Biochemist: How does a small helical binder grip a site made largely of loops, where exposed backbone and charged side chains sit beside greasy ones? The target is methylmalonyl-CoA mutase, possibly just one domain of it.

Target sequence: MEKRIRVLVAKPGLDGHDRGAKVVARALRDAGFEVIYTGLRQTPEQIVEAALQEDVNVVALSLLSGAHNHLFPRIVAMCKEKGMSDVLIVGGGVIPDADIAGLKAAGVSAVFTPGTPTGSIVEFIKTNVK

Starting binder, 82 residues: DEIEEIFKEMKRQRPLIYKNADKLIRIAKKNYGVSEKETIKGFDILLASGDAKEFKKFWNKQPPAFRKFVRDLFKKGLLENQ

A model of the two together, with the target as the first chain:
Amino acid sequence: MEKRIRVLVAKPGLDGHDRGAKVVARALRDAGFEVIYTGLRQTPEQIVEAALQEDVNVVALSLLSGAHNHLFPRIVAMCKEKGMSDVLIVGGGVIPDADIAGLKAAGVSAVFTPGTPTGSIVEFIKTNVK
Amino acid sequence: DEIEEIFKEMKRQRPLIYKNADKLIRIAKKNYGVSEKETIKGFDILLASGDAKEFKKFWNKQPPAFRKFVRDLFKKGLLENQ
Repeated sequence: MEKRIRVLVAKPGLDGHDRGAKVVARALRDAGFEVIYTGLRQTPEQIVEAALQEDVNVVALSLLSGAHNHLFPRIVAMCKEKGMSDVLIVGGGVIPDADIAGLKAAGVSAVFTPGTPTGSIVEFIKTNVK
Repeated sequence: DEIEEIFKEMKRQRPLIYKNADKLIRIAKKNYGVSEKETIKGFDILLASGDAKEFKKFWNKQPPAFRKFVRDLFKKGLLENQ
């Protein structure tokens, strides 16, 4: 049986907006991925622990609060500290274009904006998971 | 110093901040004029701080109204009475 790609979809911090994360989670499930959605308001520690315990290939972070420059790099660093260097970390939500380069430099492999088709997210994951 | 004490309280009370997020957002808006977005962003930034030095840097960049809200939050024990 072919190994399925496992994706953790997570909302760090206090952001209460979950529609986009649910839409992405559904699209990834429809594409045949195994998807774990953490629900709202997860600490970075909770997200990283869930990613480790579920042995995920991908962590997909969704954030609309504007704190992405603080929360995403912290989660990337914590994954690295736990030896999860092979886990693909992607970000999405309301993220200004000017912030994308800094997030990539911090180890976020891709940033998807609200206008990004979900099919593009699916293809990125298929292409970049090892 | 005051900022370092706020950092320690933020660490100690993080579970209560998460549990009471909706109430805190309402109080910040009603009593301090701080929008929902700025309250969420402010807490997310401050709670992401790894040490007191980093916290002081982020704290000094927060809007004055949000800083006043956070000071009052811990001085008045609002989370502990929830």

Structural biologist: It has to pack against the greasy parts while compensating polar groups for the water they lose. All the structures and outcomes here are computed, not measured.

Biochemist: The starting design is the current lead. Does the first round, R14F+A48E+G50W, help or harm binding?

Structural biologist: It harms predicted binding badly, leaving no reliable pose. In the lead, Arg14 on helix 1 touches target Thr43 and pairs with target Glu45, Ala48 on helix 2 meets target His70, and loop residue Gly50 grazes target Arg74. Enlarging the two small residues may crowd the interface, but no edit is isolated.

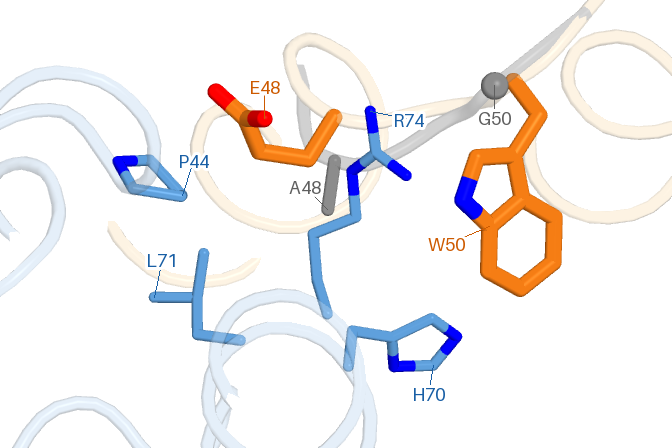
A48E and G50W near target His70, Leu71 and Arg74, with old side chains gray, new ones orange and target residues blue. Dashes in these pictures mark polar contacts in a single prediction; the text goes by what most predictions agree on, which may be fewer bonds.

Biochemist: How does K41H+F43V+I45S change binding?

Structural biologist: It erodes predicted binding, and the pose becomes uncertain. These helix 2 residues normally cover the target: Lys41 lies on its Gly66, Phe43 on its Leu14, and Ile45 on its Ala67 and His70. Valine and serine probably offer too little nonpolar surface.

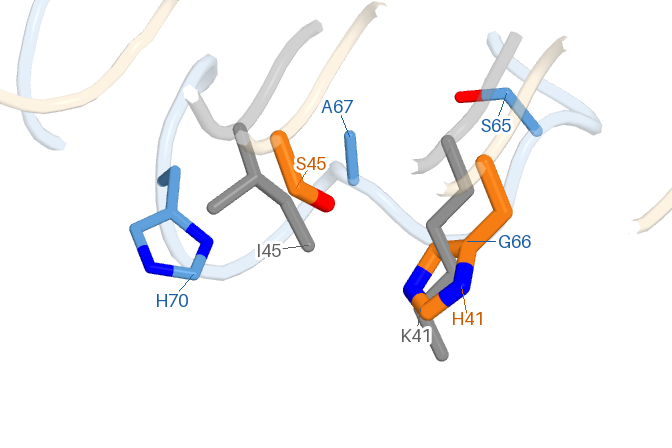
K41H and I45S near target Gly66, Ala67 and His70.

Biochemist: Does Y18D+K41T+A48K hurt or help?

Structural biologist: It hurts the prediction severely, with no dependable placement. Besides changing the contacts with target Gly66 and His70, it removes helix 1's Tyr18, which nestles among target Gly13, Leu14, Arg41, Gln42 and Thr43. Burying aspartate there could be costly, though the other edits may contribute.

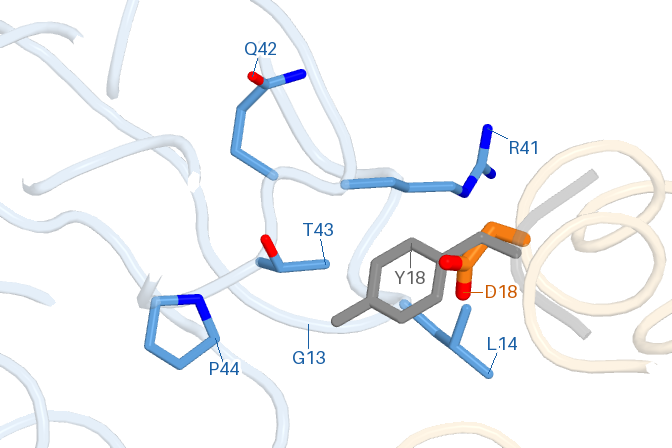
Y18D among target Gly13, Leu14, Arg41, Gln42 and Thr43.

Biochemist: Does D44E impair binding?

Structural biologist: Yes, in the model. Asp44, on helix 2, rests against target Gly13, Ala67 and Leu71 and hydrogen-bonds to target Ser65 and the Leu14 backbone. Glutamate keeps all that and also bonds to the target's Asp15 backbone, so the contacts don't explain the loss. Perhaps the longer chain fits with strain.

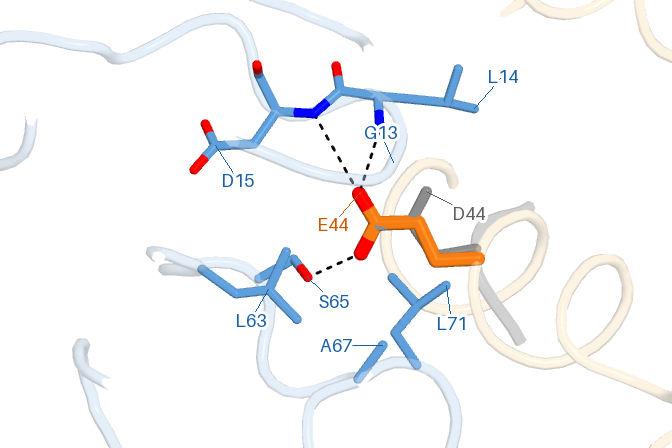
D44E beside target Gly13, Leu14, Asp15 and Ser65.

Biochemist: Is the target held more firmly with I45W?

Structural biologist: Less firmly, by prediction, and no convincing pose emerges. Isoleucine fits against target Ala67 and His70, where an indole may be too bulky.

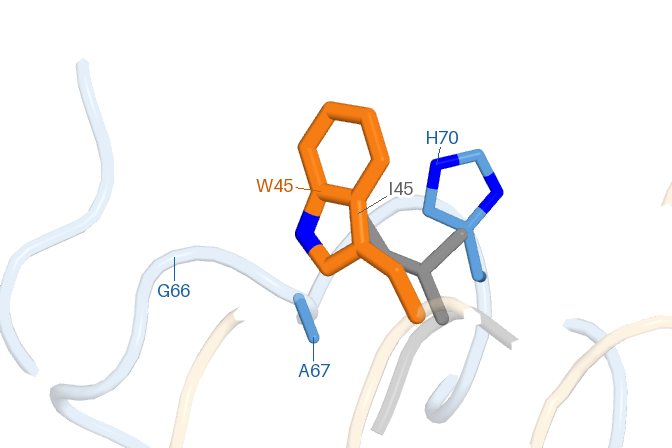
I45W near target Ala67 and His70.

Biochemist: Does F58M help or harm?

Structural biologist: Neither, really, in the model. Phe58, on helix 3, leans on target His70, and methionine does likewise, so an aromatic ring seems unnecessary. The lead keeps phenylalanine.

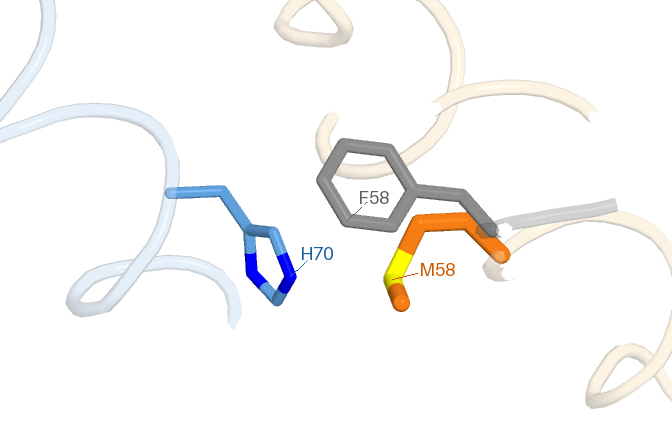
F58M beside target His70.

Biochemist: What does K41M do?

Structural biologist: It leaves predicted binding about as it is. Both side chains lie across target Gly66, suggesting that lysine's hydrocarbon stretch matters more than its charge. Lysine stays.

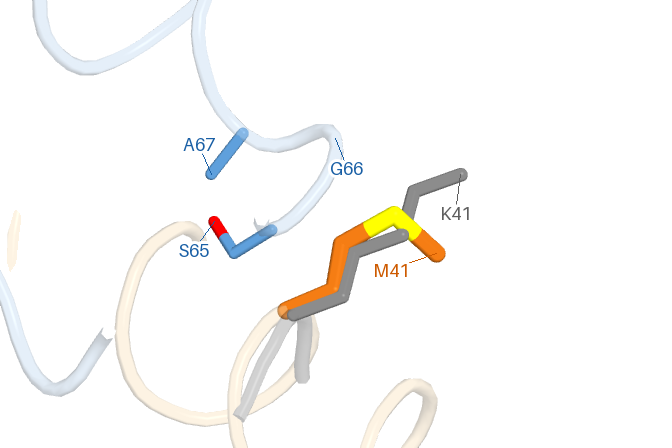
K41M beside target Gly66.

Biochemist: Does I45A hurt or help?

Structural biologist: It hurts computed binding. Alanine still touches target His70 but no longer reaches target Ala67. Together with the tryptophan result, that suggests a space suited to a medium-sized hydrophobe.

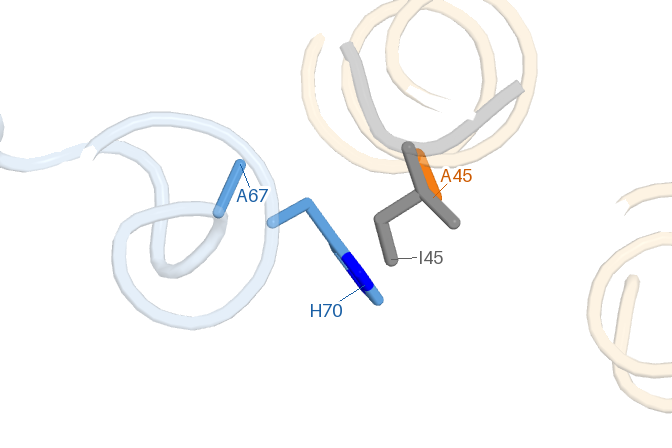
I45A beside target Ala67 and His70.

Biochemist: Is binding impaired by D44W?

Structural biologist: Yes, the predicted loss is large, and no trustworthy pose remains. Tryptophan cannot accept the hydrogen bonds that aspartate takes from the target loops, and it is probably too big for the niche.

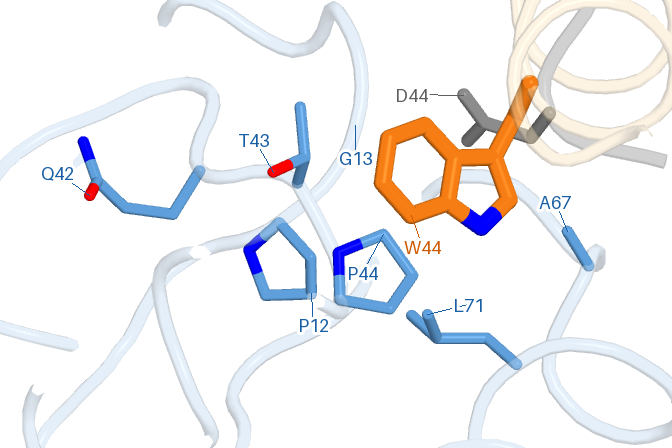
D44W near target Gly13, Ala67 and Leu71.

Biochemist: Does K37S+I40H+D44I give a firmer hold?

Structural biologist: A far weaker one is predicted, with the placement uncertain. On helix 2, Lys37 has no steady target contact, while Ile40 touches target Leu14. Making that contact more polar and removing Asp44's carboxylate could both cost binding.

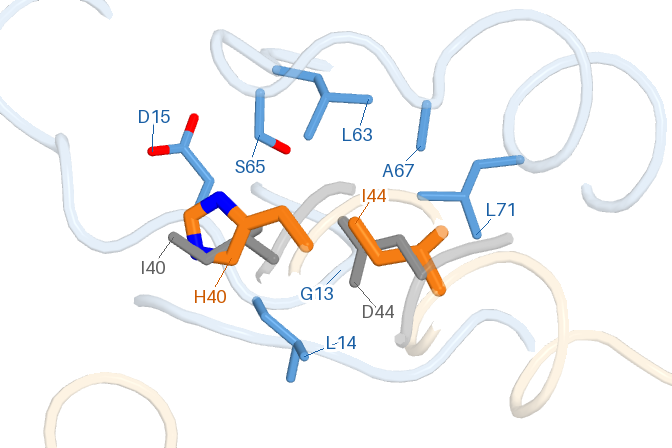
D44I and I40H near target Gly13, Leu14 and Ser65.

Biochemist: Does A48R help or harm?

Structural biologist: It harms modelled binding greatly, leaving no credible pose. Alanine sits against target His70, where arginine may lack room and could be repelled by target Arg74. The earlier glutamate and lysine variants also fit a size limit, though both came with other edits.

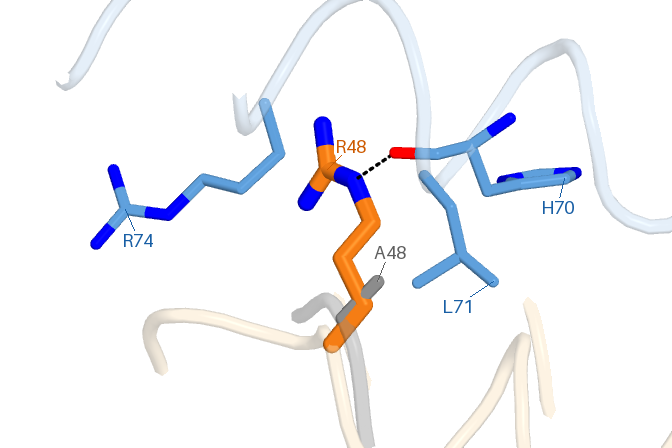
A48R near target His70, Leu71 and Arg74.

Biochemist: How does E36K+K41A+Q62L affect binding?

Structural biologist: It erodes it in the prediction. Position 36 on helix 2 and position 62 in a loop make no steady target contact before or after. Ala41 gives up target Gly66 and only brushes target Ser65 and Ala67, while the binder's Ala21 loses target Arg41. Thinner packing is a plausible cause, but the edits can't be separated.

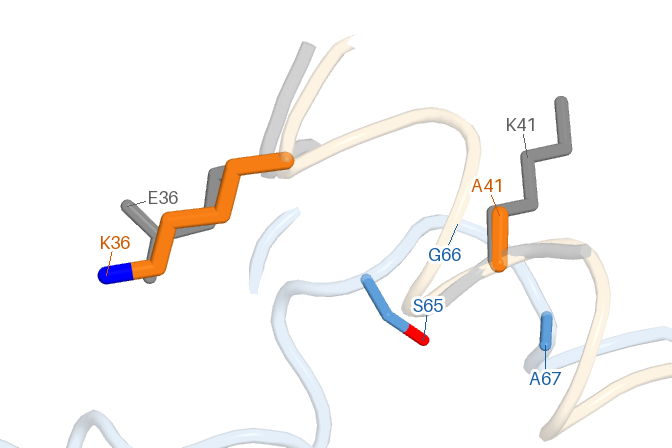
K41A and E36K, with target Ser65, Gly66 and Ala67.

Biochemist: Does Y18L hurt or help?

Structural biologist: It helps predicted binding and joins the current lead. Leucine meets the same target residues as tyrosine: Gly13, Leu14, Arg41, Gln42 and Thr43. Meanwhile the binder's Arg14 loses target Thr43, and its Asp44 loses target Ala67. Contacts alone don't explain the gain, but a compact hydrophobe may settle into this hollow more easily.

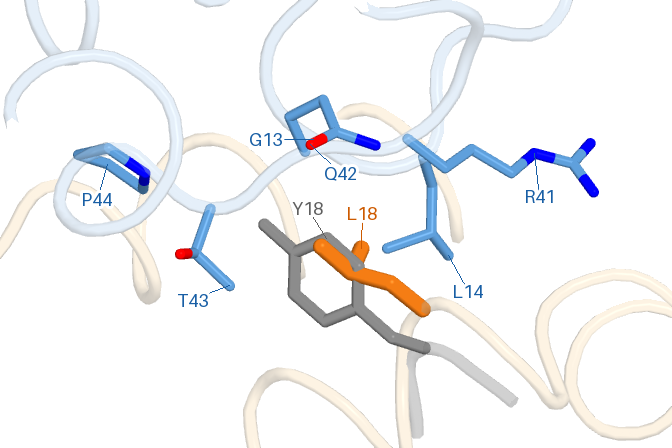
Y18L among target Gly13, Leu14, Arg41, Gln42 and Thr43.

Biochemist: Does D22E+D44G+F58H impair that lead?

Structural biologist: Yes, predicted binding drops. Glu22 on helix 1 preserves aspartate's salt bridge to target Arg41, and His58 still meets target His70. Gly44 loses the hydrogen bonds and only skims target Ala67 and Leu71, although the binder's Ile40 now reaches target Asp15 and Ser65. The missing carboxylate is the likeliest cause, though it isn't isolated.

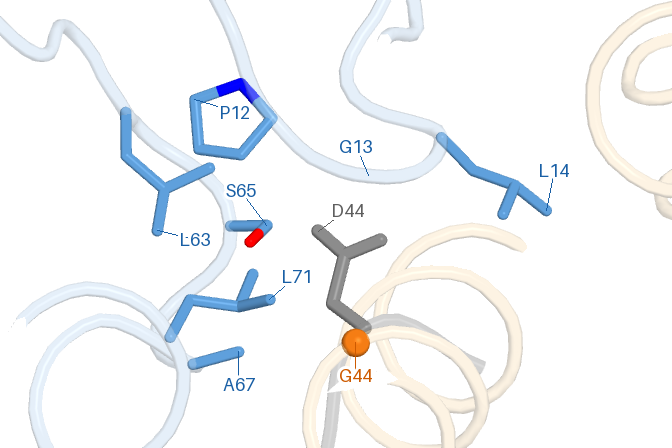
D44G near target Leu14, Ser65, Ala67 and Leu71.

Biochemist: Is the target bound more firmly with R14M?

Structural biologist: Yes, in the model, so it carries forward alongside Y18L. Arginine's salt bridge to target Glu45 gives way to methionine lying on target Thr43, and the binder's Leu47 picks up target Pro44 and Leu71. Nonpolar packing may be worth more here than an ion pair competing with water.

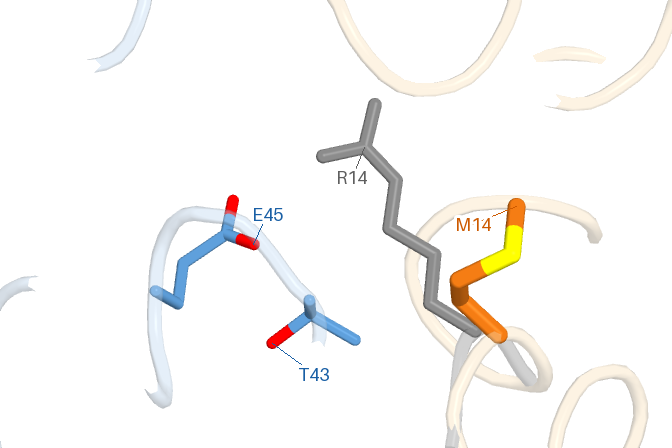
R14M near target Thr43 and Glu45.

Biochemist: Does P15K+N20K+F43L help or harm?

Structural biologist: It helps the prediction, and all three enter the current lead. On helix 1, Lys15 reaches target Gln46 where proline had no steady contact, and position 20 still has none. Leu43 keeps phenylalanine's contact with target Leu14, while the binder's Leu47 loses its new contacts. Replacing proline might also steady the helix, but no single edit can take the credit.

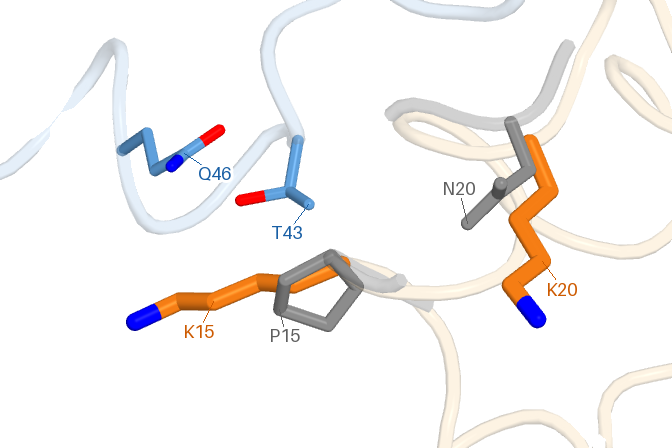
P15K and N20K, with target Thr43 and Gln46.

Biochemist: How does F58W change binding?

Structural biologist: It erodes computed binding, so phenylalanine stays. Tryptophan only grazes target His70, whereas phenylalanine, methionine and histidine all settle against it. The larger ring system may be unable to turn into place.

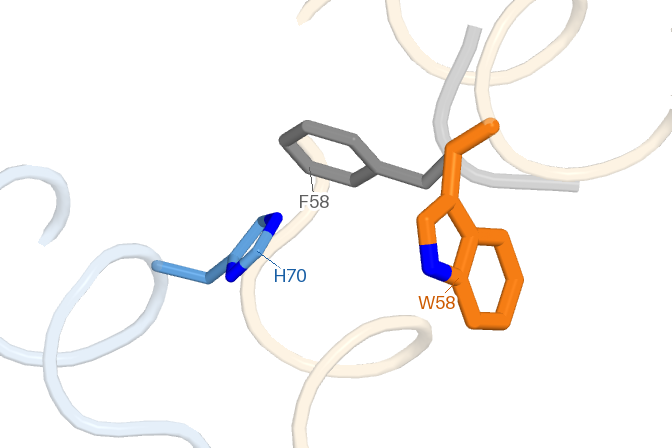
F58W beside target His70.

Biochemist: Which design comes out best overall?

Structural biologist: The one carrying R14M+P15K+Y18L+N20K+F43L. It is predicted to bind far better than the start, with a confidently modelled interface.

Final binder: DEIEEIFKEMKRQMKLILKKADKLIRIAKKNYGVSEKETIKGLDILLASGDAKEFKKFWNKQPPAFRKFVRDLFKKGLLENQ

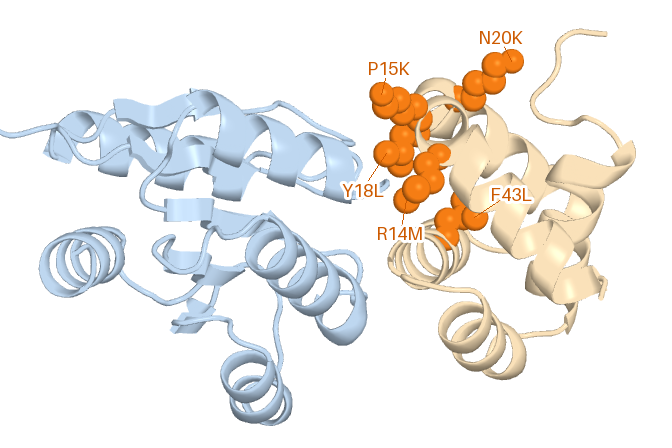
The final complex, with the target pale blue, the binder pale orange and side chains that differ from the start as orange spheres.

Biochemist: So what does this target want from a binder?

Structural biologist: The predictions favor a short carboxylate surrounded by modestly sized hydrophobes. Asp44 bonds to target Ser65 and the Leu14 backbone, and every design that replaces it fares worse. Leu18 fills the hollow between target Gly13 and Thr43, with Met14 beside it, while the binder's Ala21, Ile40 and Leu43 help enclose target Leu14. Around target His70, the models favor isoleucine at binder position 45, a small residue at 48, and phenylalanine or methionine at 58. Position 41 takes lysine or methionine over target Gly66.

Charged side chains complete the modelled interface. The binder's Asp22 pairs with target Arg41, its Lys15 touches target Gln46, and its Lys11 pairs with target Glu45, though close to the like-charged target Arg74. The predictions argue against tryptophan at binder positions 44, 45 or 58, arginine at 48, trimming Ile45 to alanine, and even lengthening Asp44 by one carbon.